The starting design is an 82-residue helical minibinder against calmodulin from Alveolata, and modelling finds no dependable way for it to sit on that target. All the structures and binding changes described here are computed, and none has been checked by measurement.

Target sequence, possibly one domain of the protein: MEKLKQSPAELLKIVQIKPIEQECLDRVFAYLIDKDPKKPEEHKKKIGEGDLMKVLTFLGQKPSKSEVKLIIWEVDDDLDGYVSKEEFQTMYKRCISDDTGLEPRKLFNLVQFLMYDKTFKGRVTVEETLQILYVRYGRERLDDEIKAIFGDDEKNGDGSEKEITYGEYVEKINKRALEEQKKIIQARMRGELKKQDNEDQ

Starting binder: MTAAELLEKIIETGKEFERTLDPEGRREIKRLLREWMKASFDTVFRGEMDLKDANDFIERVQEDFFRFMMDVLERKKRVEAQ

Modelled complex:
């Protein structure tokens, strides 16, 4: 008899979002839904193309309309062209539990940056990341996660705290994601080589 | 399911969605795309494609289905406006 497998939706239900993360997610969602005054009334509680265009532009990006539509499409399960609170939550859970590095992360990267950027000023300091990084990764990994975002030096040459922009953040995260994918592939290849050796014996 | 089998099923599901406009078909296509992306990871693992080429291929397939879905949804909007 075959064992029942949990569906992807059932597996996402067991993914935990810590209370501090949820507070930041709620704040970011409220920020993202409030940028486009032309949005239809029935979609005012959802993230739309106009909302994302305005926020990304404020953050120094120049996305095309097609690029913004793709961001929405990646997380818009009912394909109404908007991202609901439920879809937003599901996207976050999917990305924090991803062990493949292949989950679409365009919206997640924006949301994660805004979770750090508590005053929505478009720049993030090490201090602003500490609480979320600590609850997500624990004390043991905290220094490595800070280094992944800010590099080896946490301060400027004059002693002031280092800040990064959204563009700088995304560049570092994308580079790290590729490096993590390479590590996963190498580990699986070592496992397959051991399996092949056993079969030859 | 293999990546090839999943892609065949995505194409079949897309054709059925185009005929029926069933909302469940939209969700199934996205679910199958996620499973296909995971299965495509195995092609890199088997050495059949390097990681960059696999990522580029995955992105291209997603963009193709994005365009397909937008085209179908635009036709649906015209029908609903009648």
């Amino acid at each position: 008899m075959e064992k029942l497998k949990q569906s992807p939706a059932e597996l996402l239900k067991i993914v935990q979002i810590k209370p501090i993360e949820q507070e930041c997610l709620d704040r970011v969602f409220a920020y993202l839904i409030d940028k486009d005054p032309k949005k239809p009334e029935e979609h005012k509680k959802k993230i739309g193309e106009g909302d994302l265009m305005k926020v990304l532009t404020f953050l120094g990006q120049k996305p095309s309309k097609s690029e913004v539509k793709l961001i929405i499409w990646e997380v818009d399960d009912d394909l109404d062209g908007y991202v609901s609170k439920e879809e937003f939550q599901t996207m976050y859970k999917r990305c924090i539990s991803d062990d493949t590095g292949l989950e679409p992360r365009k919206l997640f990267n924006l949301v994660q940056f805004l979770m750090y950027d508590k005053t929505f000023k478009g720049r993030v300091t090490v201090e602003e990341t500490l609480q979320i990084l600590y609850v997500r990764y624990g004390r043991e990994r905290l220094d490595d996660e800070i280094k992944a975002i800010f590099g080896d030096d946490e301060k400027n040459g004059d002693g002031s705290e280092k800040e990064i922009t959204y563009g700088e953040y995304v560049e570092k995260i994308n580079k790290r994601a590729l490096e993590e994918q390479k590590k996963i592939i190498q580990a699986r290849m070592r496992g397959e080589l051991k399996k092949q050796d056993n079969e030859d014996q | 399911m293999t990546a090839a089998e999943l892609l065949e099923k995505i194409i079949e599901t897309g054709k059925e969605f185009e005929r029926t406009l069933d909302p469940e078909g939209r969700r199934e296509i996205k679910r199958l795309l996620r499973e296909w992306m995971k299965a495509s990871f195995d092609t890199v693992f088997r050495g059949e494609m390097d990681l960059k080429d696999a990522n580029d291929f995955i992105e291209r397939v997603q963009e193709d289905f994005f365009r397909f879905m937008m085209d179908v949804l635009e036709r649906k909007k015209r029908v609903e406006a009648q």

Each round applies one or two swaps to the parent, meaning the best binder so far, and is judged against it.

## Round 1: F45I+Q62E

Binder Phe45 is in helix 2 and Gln62 in helix 3, neither with assignable contacts. When introduced into this binder, F45I+Q62E has no appreciable effect on predicted binding. Placement stays uncertain, so there is no structural explanation, and the start remains the parent.

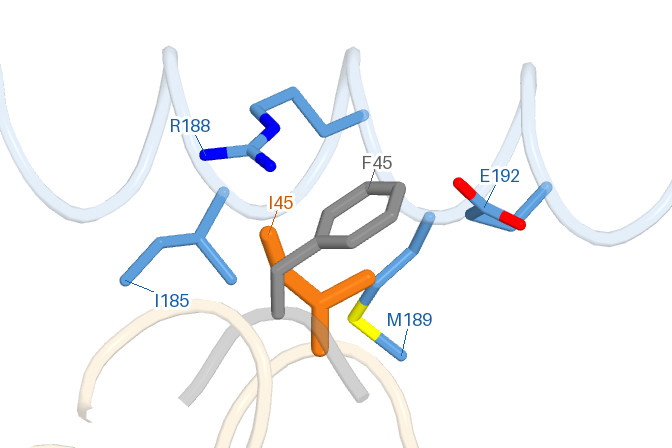
F45I near target Ile185, Arg188, Met189 and Glu192, with the old side chain gray, the new one orange and target residues blue. Throughout, dashed lines are the polar contacts of just the one model drawn; the text goes by what most predictions agree on, which may be fewer bonds.

## Round 2: I58G

Binder Ile58, in helix 3, has no known target partner. The likely effect of I58G is that modelled binding gets weaker. There are no reliable contacts to interpret, though glycine may destabilize the helix. Isoleucine stays.

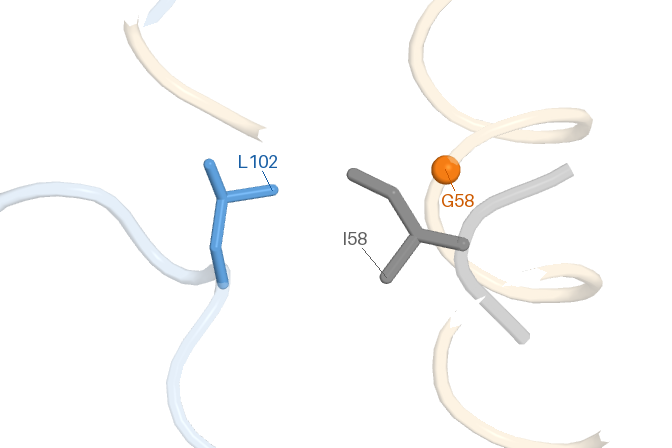
I58G beside target Leu102.

## Round 3: R34D

This swap reverses the charge at binder Arg34 in helix 2, whose contacts are undefined. The R34D substitution is predicted to reduce affinity. An acid may suit the local charges poorly, but without a settled pose that is a guess. The parent stands.

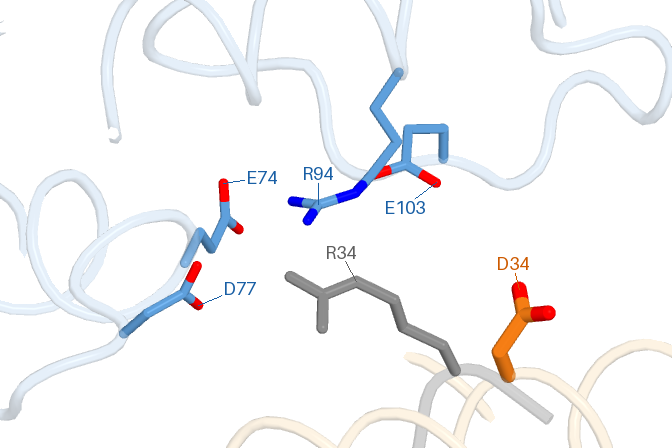
R34D among target Glu74, Asp77, Arg94 and Glu103.

## Round 4: M37K

Binder Met37, also in helix 2, cannot be placed against any particular target residue. The model output for M37K is improved binding. The new lysine hydrogen-bonds to the backbone of target Leu102, in a loop. Its amine is a donor that methionine lacks, which probably helps locate the helix. M37K is carried forward.

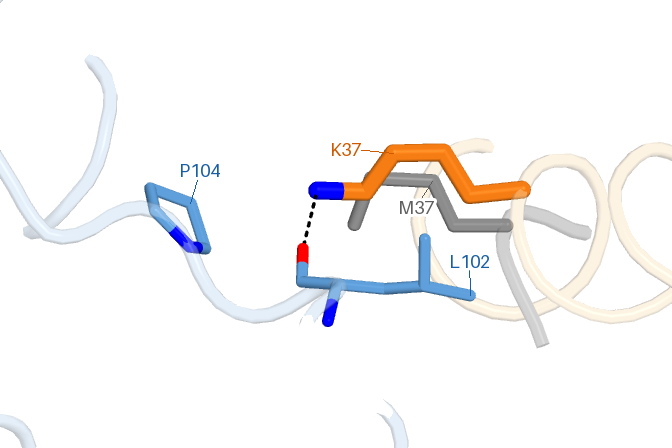
M37K with target Leu102 and Pro104.

## Round 5: F65L

Binder Phe65, in helix 3, makes no consistent contact with the target. Predicted binding after F65L is improved. The leucine rests against target Trp73, perhaps because a smaller hydrophobic group fits more easily beside that bulky ring. This variant becomes the parent.

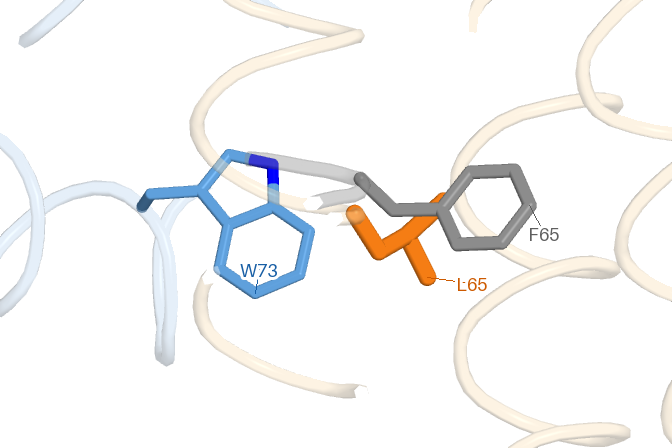
F65L next to target Trp73.

## Round 6: R26G+F45I

In helix 2, binder Arg26 lies against target Leu79, and binder Phe45 against target Ile185 and Arg188. Introduced together, R26G+F45I greatly improves predicted binding. The glycine only grazes Leu79, while the isoleucine keeps the Arg188 contact. Binder Phe41 now reaches target Thr100, and binder Met69 reaches target Leu79.

Trimming two large side chains may let the binder seat better. Neither swap is tested alone, so neither can take the credit. Both are kept.

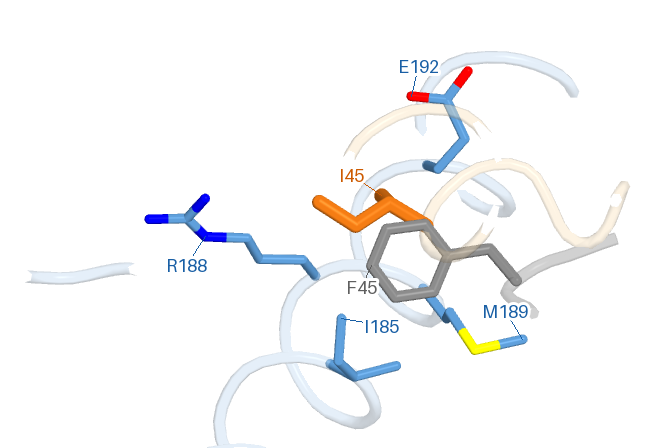
F45I with target Ile185, Arg188, Met189 and Glu192.

## Round 7: F66Y

Binder Phe66, in helix 3, nestles against target Lys69, Leu70 and Trp73. The expected effect of F66Y is weaker binding. Tyrosine keeps those contacts and adds hydrogen bonds to the backbone of target Ser66 and Leu70, so the contacts don't explain the loss. Burying the hydroxyl may cost more than those bonds repay. Phenylalanine stays.

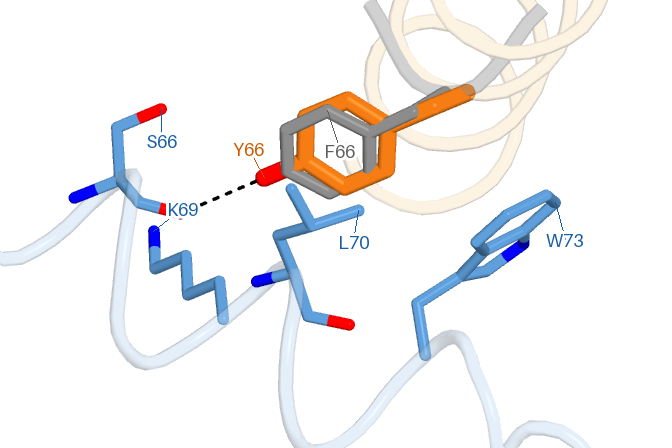
F66Y against target Ser66, Lys69, Leu70 and Trp73.

## Round 8: F66D

The same binder ring, lying on target Lys69, Leu70 and Trp73, now becomes aspartate. The F66D substitution sharply reduces computed affinity. Of those partners only Leu70 remains, and binder Met69 loses target Leu79, although some contacts form elsewhere. A short, charged group probably cannot cover this largely nonpolar patch. The swap is dropped.

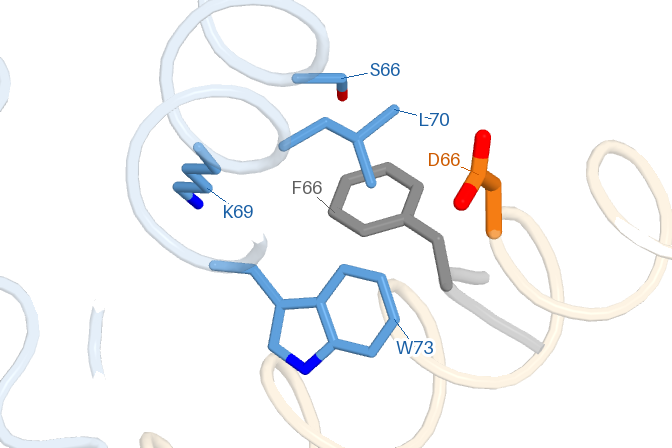
F66D against target Ser66, Lys69, Leu70 and Trp73.

## Round 9: N55L

Binder Asn55, in helix 3, hydrogen-bonds to target Gln181. For N55L, the model gives essentially unaltered binding. Leucine leans on the same glutamine, so packing seems to make up for the missing hydrogen bond. The parent keeps asparagine.

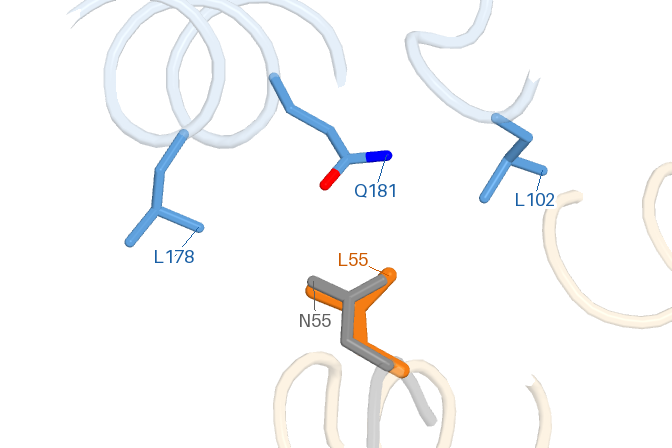
N55L near target Leu102, Leu178 and Gln181.

## Round 10: R34H

Binder Arg34 now sits against target Arg94, despite their shared positive charge. Binding after R34H is predicted to be reduced. Histidine touches target Glu103, binder Phe17 gains target Leu79, and binder Phe41 loses target Thr100. Since aspartate also fares worse here, a long cation may suit the nearby target acids well enough to outweigh the repulsion. Arginine stays.

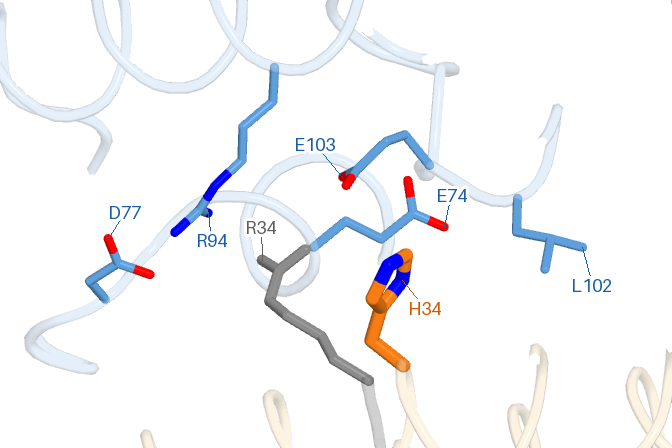
R34H among target Glu74, Asp77, Arg94, Leu102 and Glu103.

## Round 11: K37F

Binder Lys37 touches target Leu102 and hydrogen-bonds to its backbone. When introduced into this binder, K37F impairs modelled binding. The ring meets target Pro104 instead, and among other shifts binder Met69 loses target Leu79. Both phenylalanine and methionine trail lysine, which suggests that the hydrogen bond matters more than hydrophobic bulk. Lysine is retained.

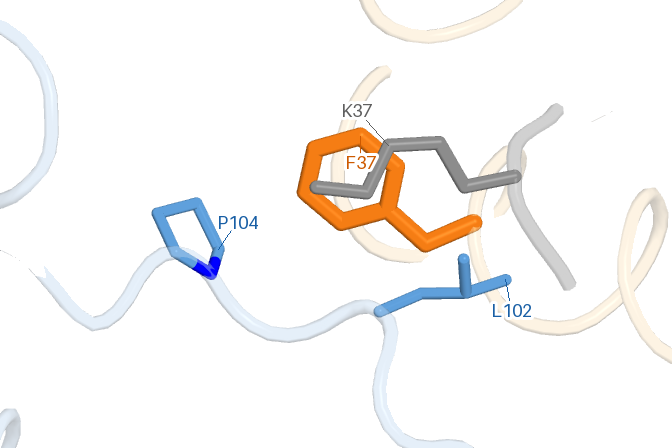
K37F with target Leu102 and Pro104.

## Round 12: M69R

Binder Met69, in helix 3, contacts target Trp73 and Leu79. The likely effect of M69R is that computed binding gets much weaker. Arginine reaches both residues, but neighbouring binder Met70 comes off Trp73. Placing a charge between two hydrophobic side chains is probably costly. The parent is unchanged.

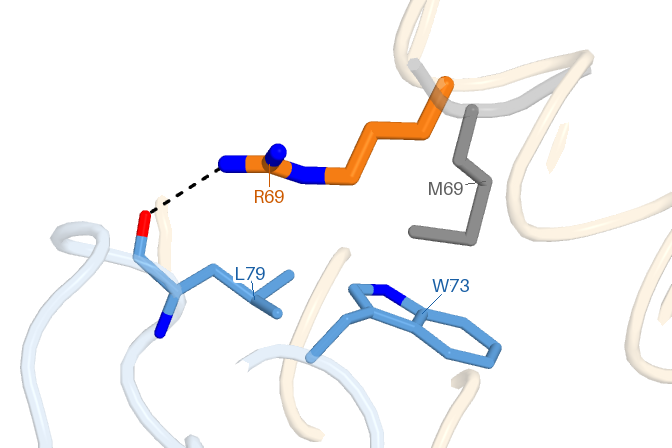
M69R beside target Trp73 and Leu79.

## Round 13: K38Y

Binder Lys38, in helix 2, only brushes target Pro8 and Leu102. The K38Y substitution enhances predicted affinity. Tyrosine lies against target Leu102 and Glu103 and hydrogen-bonds to the latter. A ring with a polar tip seems well matched to a loop offering both a hydrophobic side chain and an acid. K38Y joins the parent.

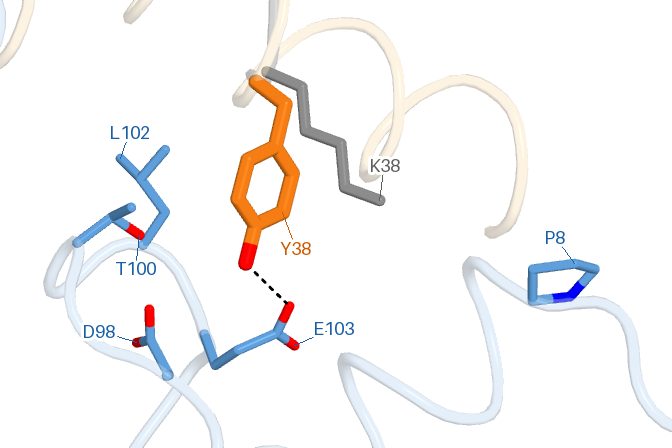
K38Y with target Pro8, Asp98, Thr100, Leu102 and Glu103.

## Round 14: E63L

Binder Glu63, in helix 3, has no persistent target partner. The model output for E63L is about the same binding. Leucine just skims target Leu70, so the position is probably too peripheral for added hydrophobicity to count. Glutamate stays.

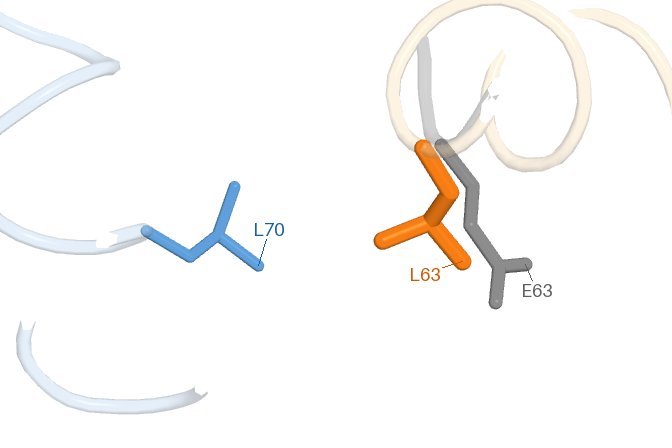
E63L near target Leu70.

## Round 15: F41N

Binder Phe41, in helix 2, spans target loop residues Thr100 and Leu102 and target helix residues Gln181 and Ile185. Modelled binding after F41N is reduced. Asparagine keeps only Leu102, and binder Tyr38 loses its packing on that loop, despite some new contacts nearby. A small polar side chain apparently cannot bridge the two surfaces. The swap is not kept.

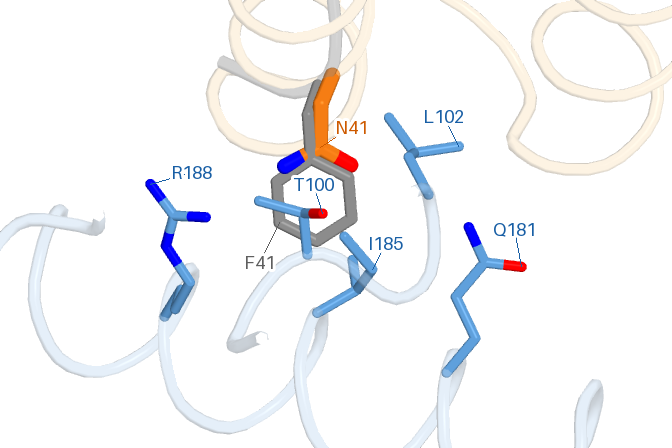
F41N among target Thr100, Leu102, Gln181, Ile185 and Arg188.

## Round 16: K30Y

Binder Lys30, in helix 2, rests on target Trp73 and hydrogen-bonds to the target backbone at Trp73 and Asp76. Introducing K30Y severely impairs predicted binding. Tyrosine instead touches target Glu74, bonding to its backbone and to target Arg94. Binder Tyr38 loses its packing on target Glu103, as does binder Met69 on target Leu79. The rigid ring probably cannot reproduce lysine's fit and disturbs the wider interface. Lysine stays.

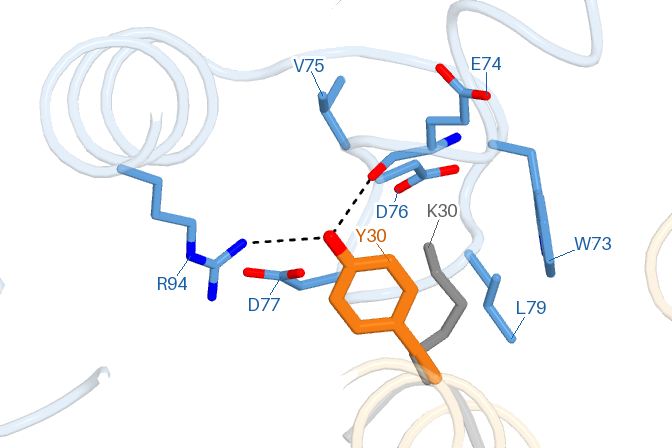
K30Y with target Trp73, Glu74, Asp76, Leu79 and Arg94.

## Round 17: I45V

Binder Ile45 leans on target Arg188. The expected effect of I45V is that binding gets neither stronger nor weaker. Valine holds the same contact, and binder Leu51 picks up target Gln181. Isoleucine's extra carbon seems dispensable, but the parent stays as it is.

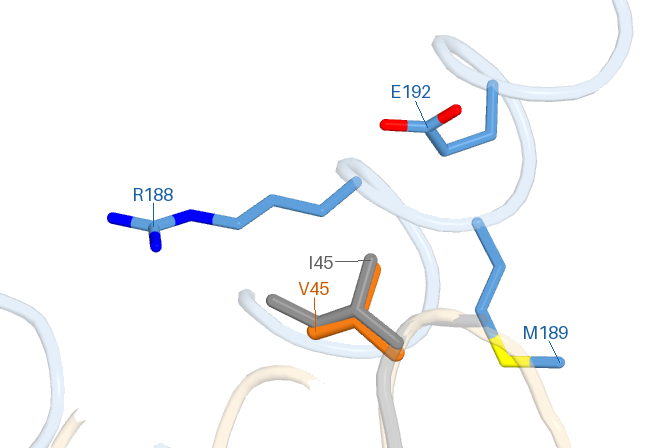
I45V near target Arg188, Met189 and Glu192.

## Round 18: M69V

Here binder Met69, which lies against target Trp73 and Leu79, becomes valine. The M69V substitution is predicted to reduce affinity. Valine scarcely reaches either partner, and binder Tyr38 loses its packing on target Glu103, while binder Arg27 gains target Leu79. Together with M69R, this suggests that the position needs both length and nonpolar character. Methionine is retained.

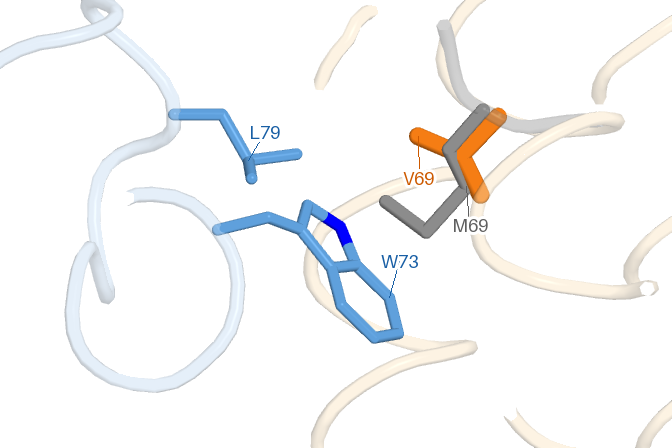
M69V beside target Trp73 and Leu79.

## The best design and what the target favors

The best design is the round 13 variant, carrying R26G+M37K+K38Y+F45I+F65L. It is predicted to bind far better than the start, with a confidently modelled interface.

Final binder: MTAAELLEKIIETGKEFERTLDPEGGREIKRLLREWKYASFDTVIRGEMDLKDANDFIERVQEDLFRFMMDVLERKKRVEAQ

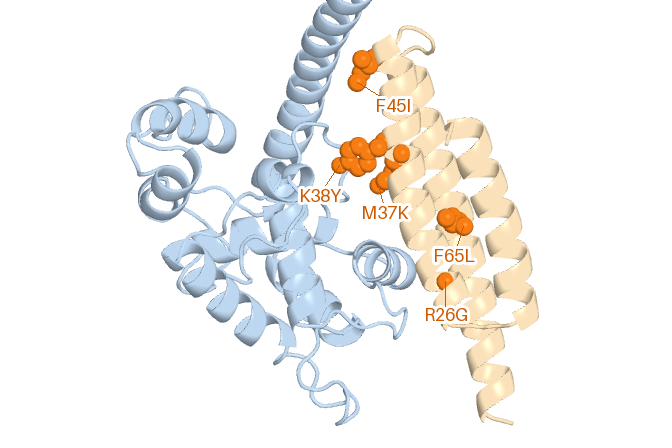
The whole final complex, with the target pale blue, the binder pale orange and side chains that differ from the start as orange spheres.

The predictions favor nonpolar cover around target Trp73. Binder helix 3 supplies it with a plain aromatic ring at Phe66, a long hydrophobic side chain at Met69 and support from Met70. Beside them, leucine is preferred to phenylalanine at binder position 65.

On binder helix 2, they favor lysines at 30 and 37 that can bond to the target backbone, tyrosine at 38 against target Leu102 and Glu103, and phenylalanine at 41 to bridge that loop and the neighbouring target helix. Arginine is preferred at binder position 34, where it forms a salt bridge with target Glu103 in the final model. Smaller residues at binder positions 26 and 45 are favored as a pair, with valine about as good as isoleucine at 45. Leucine at binder position 55 or 63 makes little difference.

The predictions argue most strongly against aspartate at binder position 66, arginine at 69 and tyrosine at 30. They also disfavor glycine at 58, a hydroxyl on the ring at 66, and the shorter side chains tried at 34, 41 and 69. Overall, they favor keeping charge out of the hydrophobic positions on helix 3, and keeping rings out of the two positions where lysine bonds to the target backbone.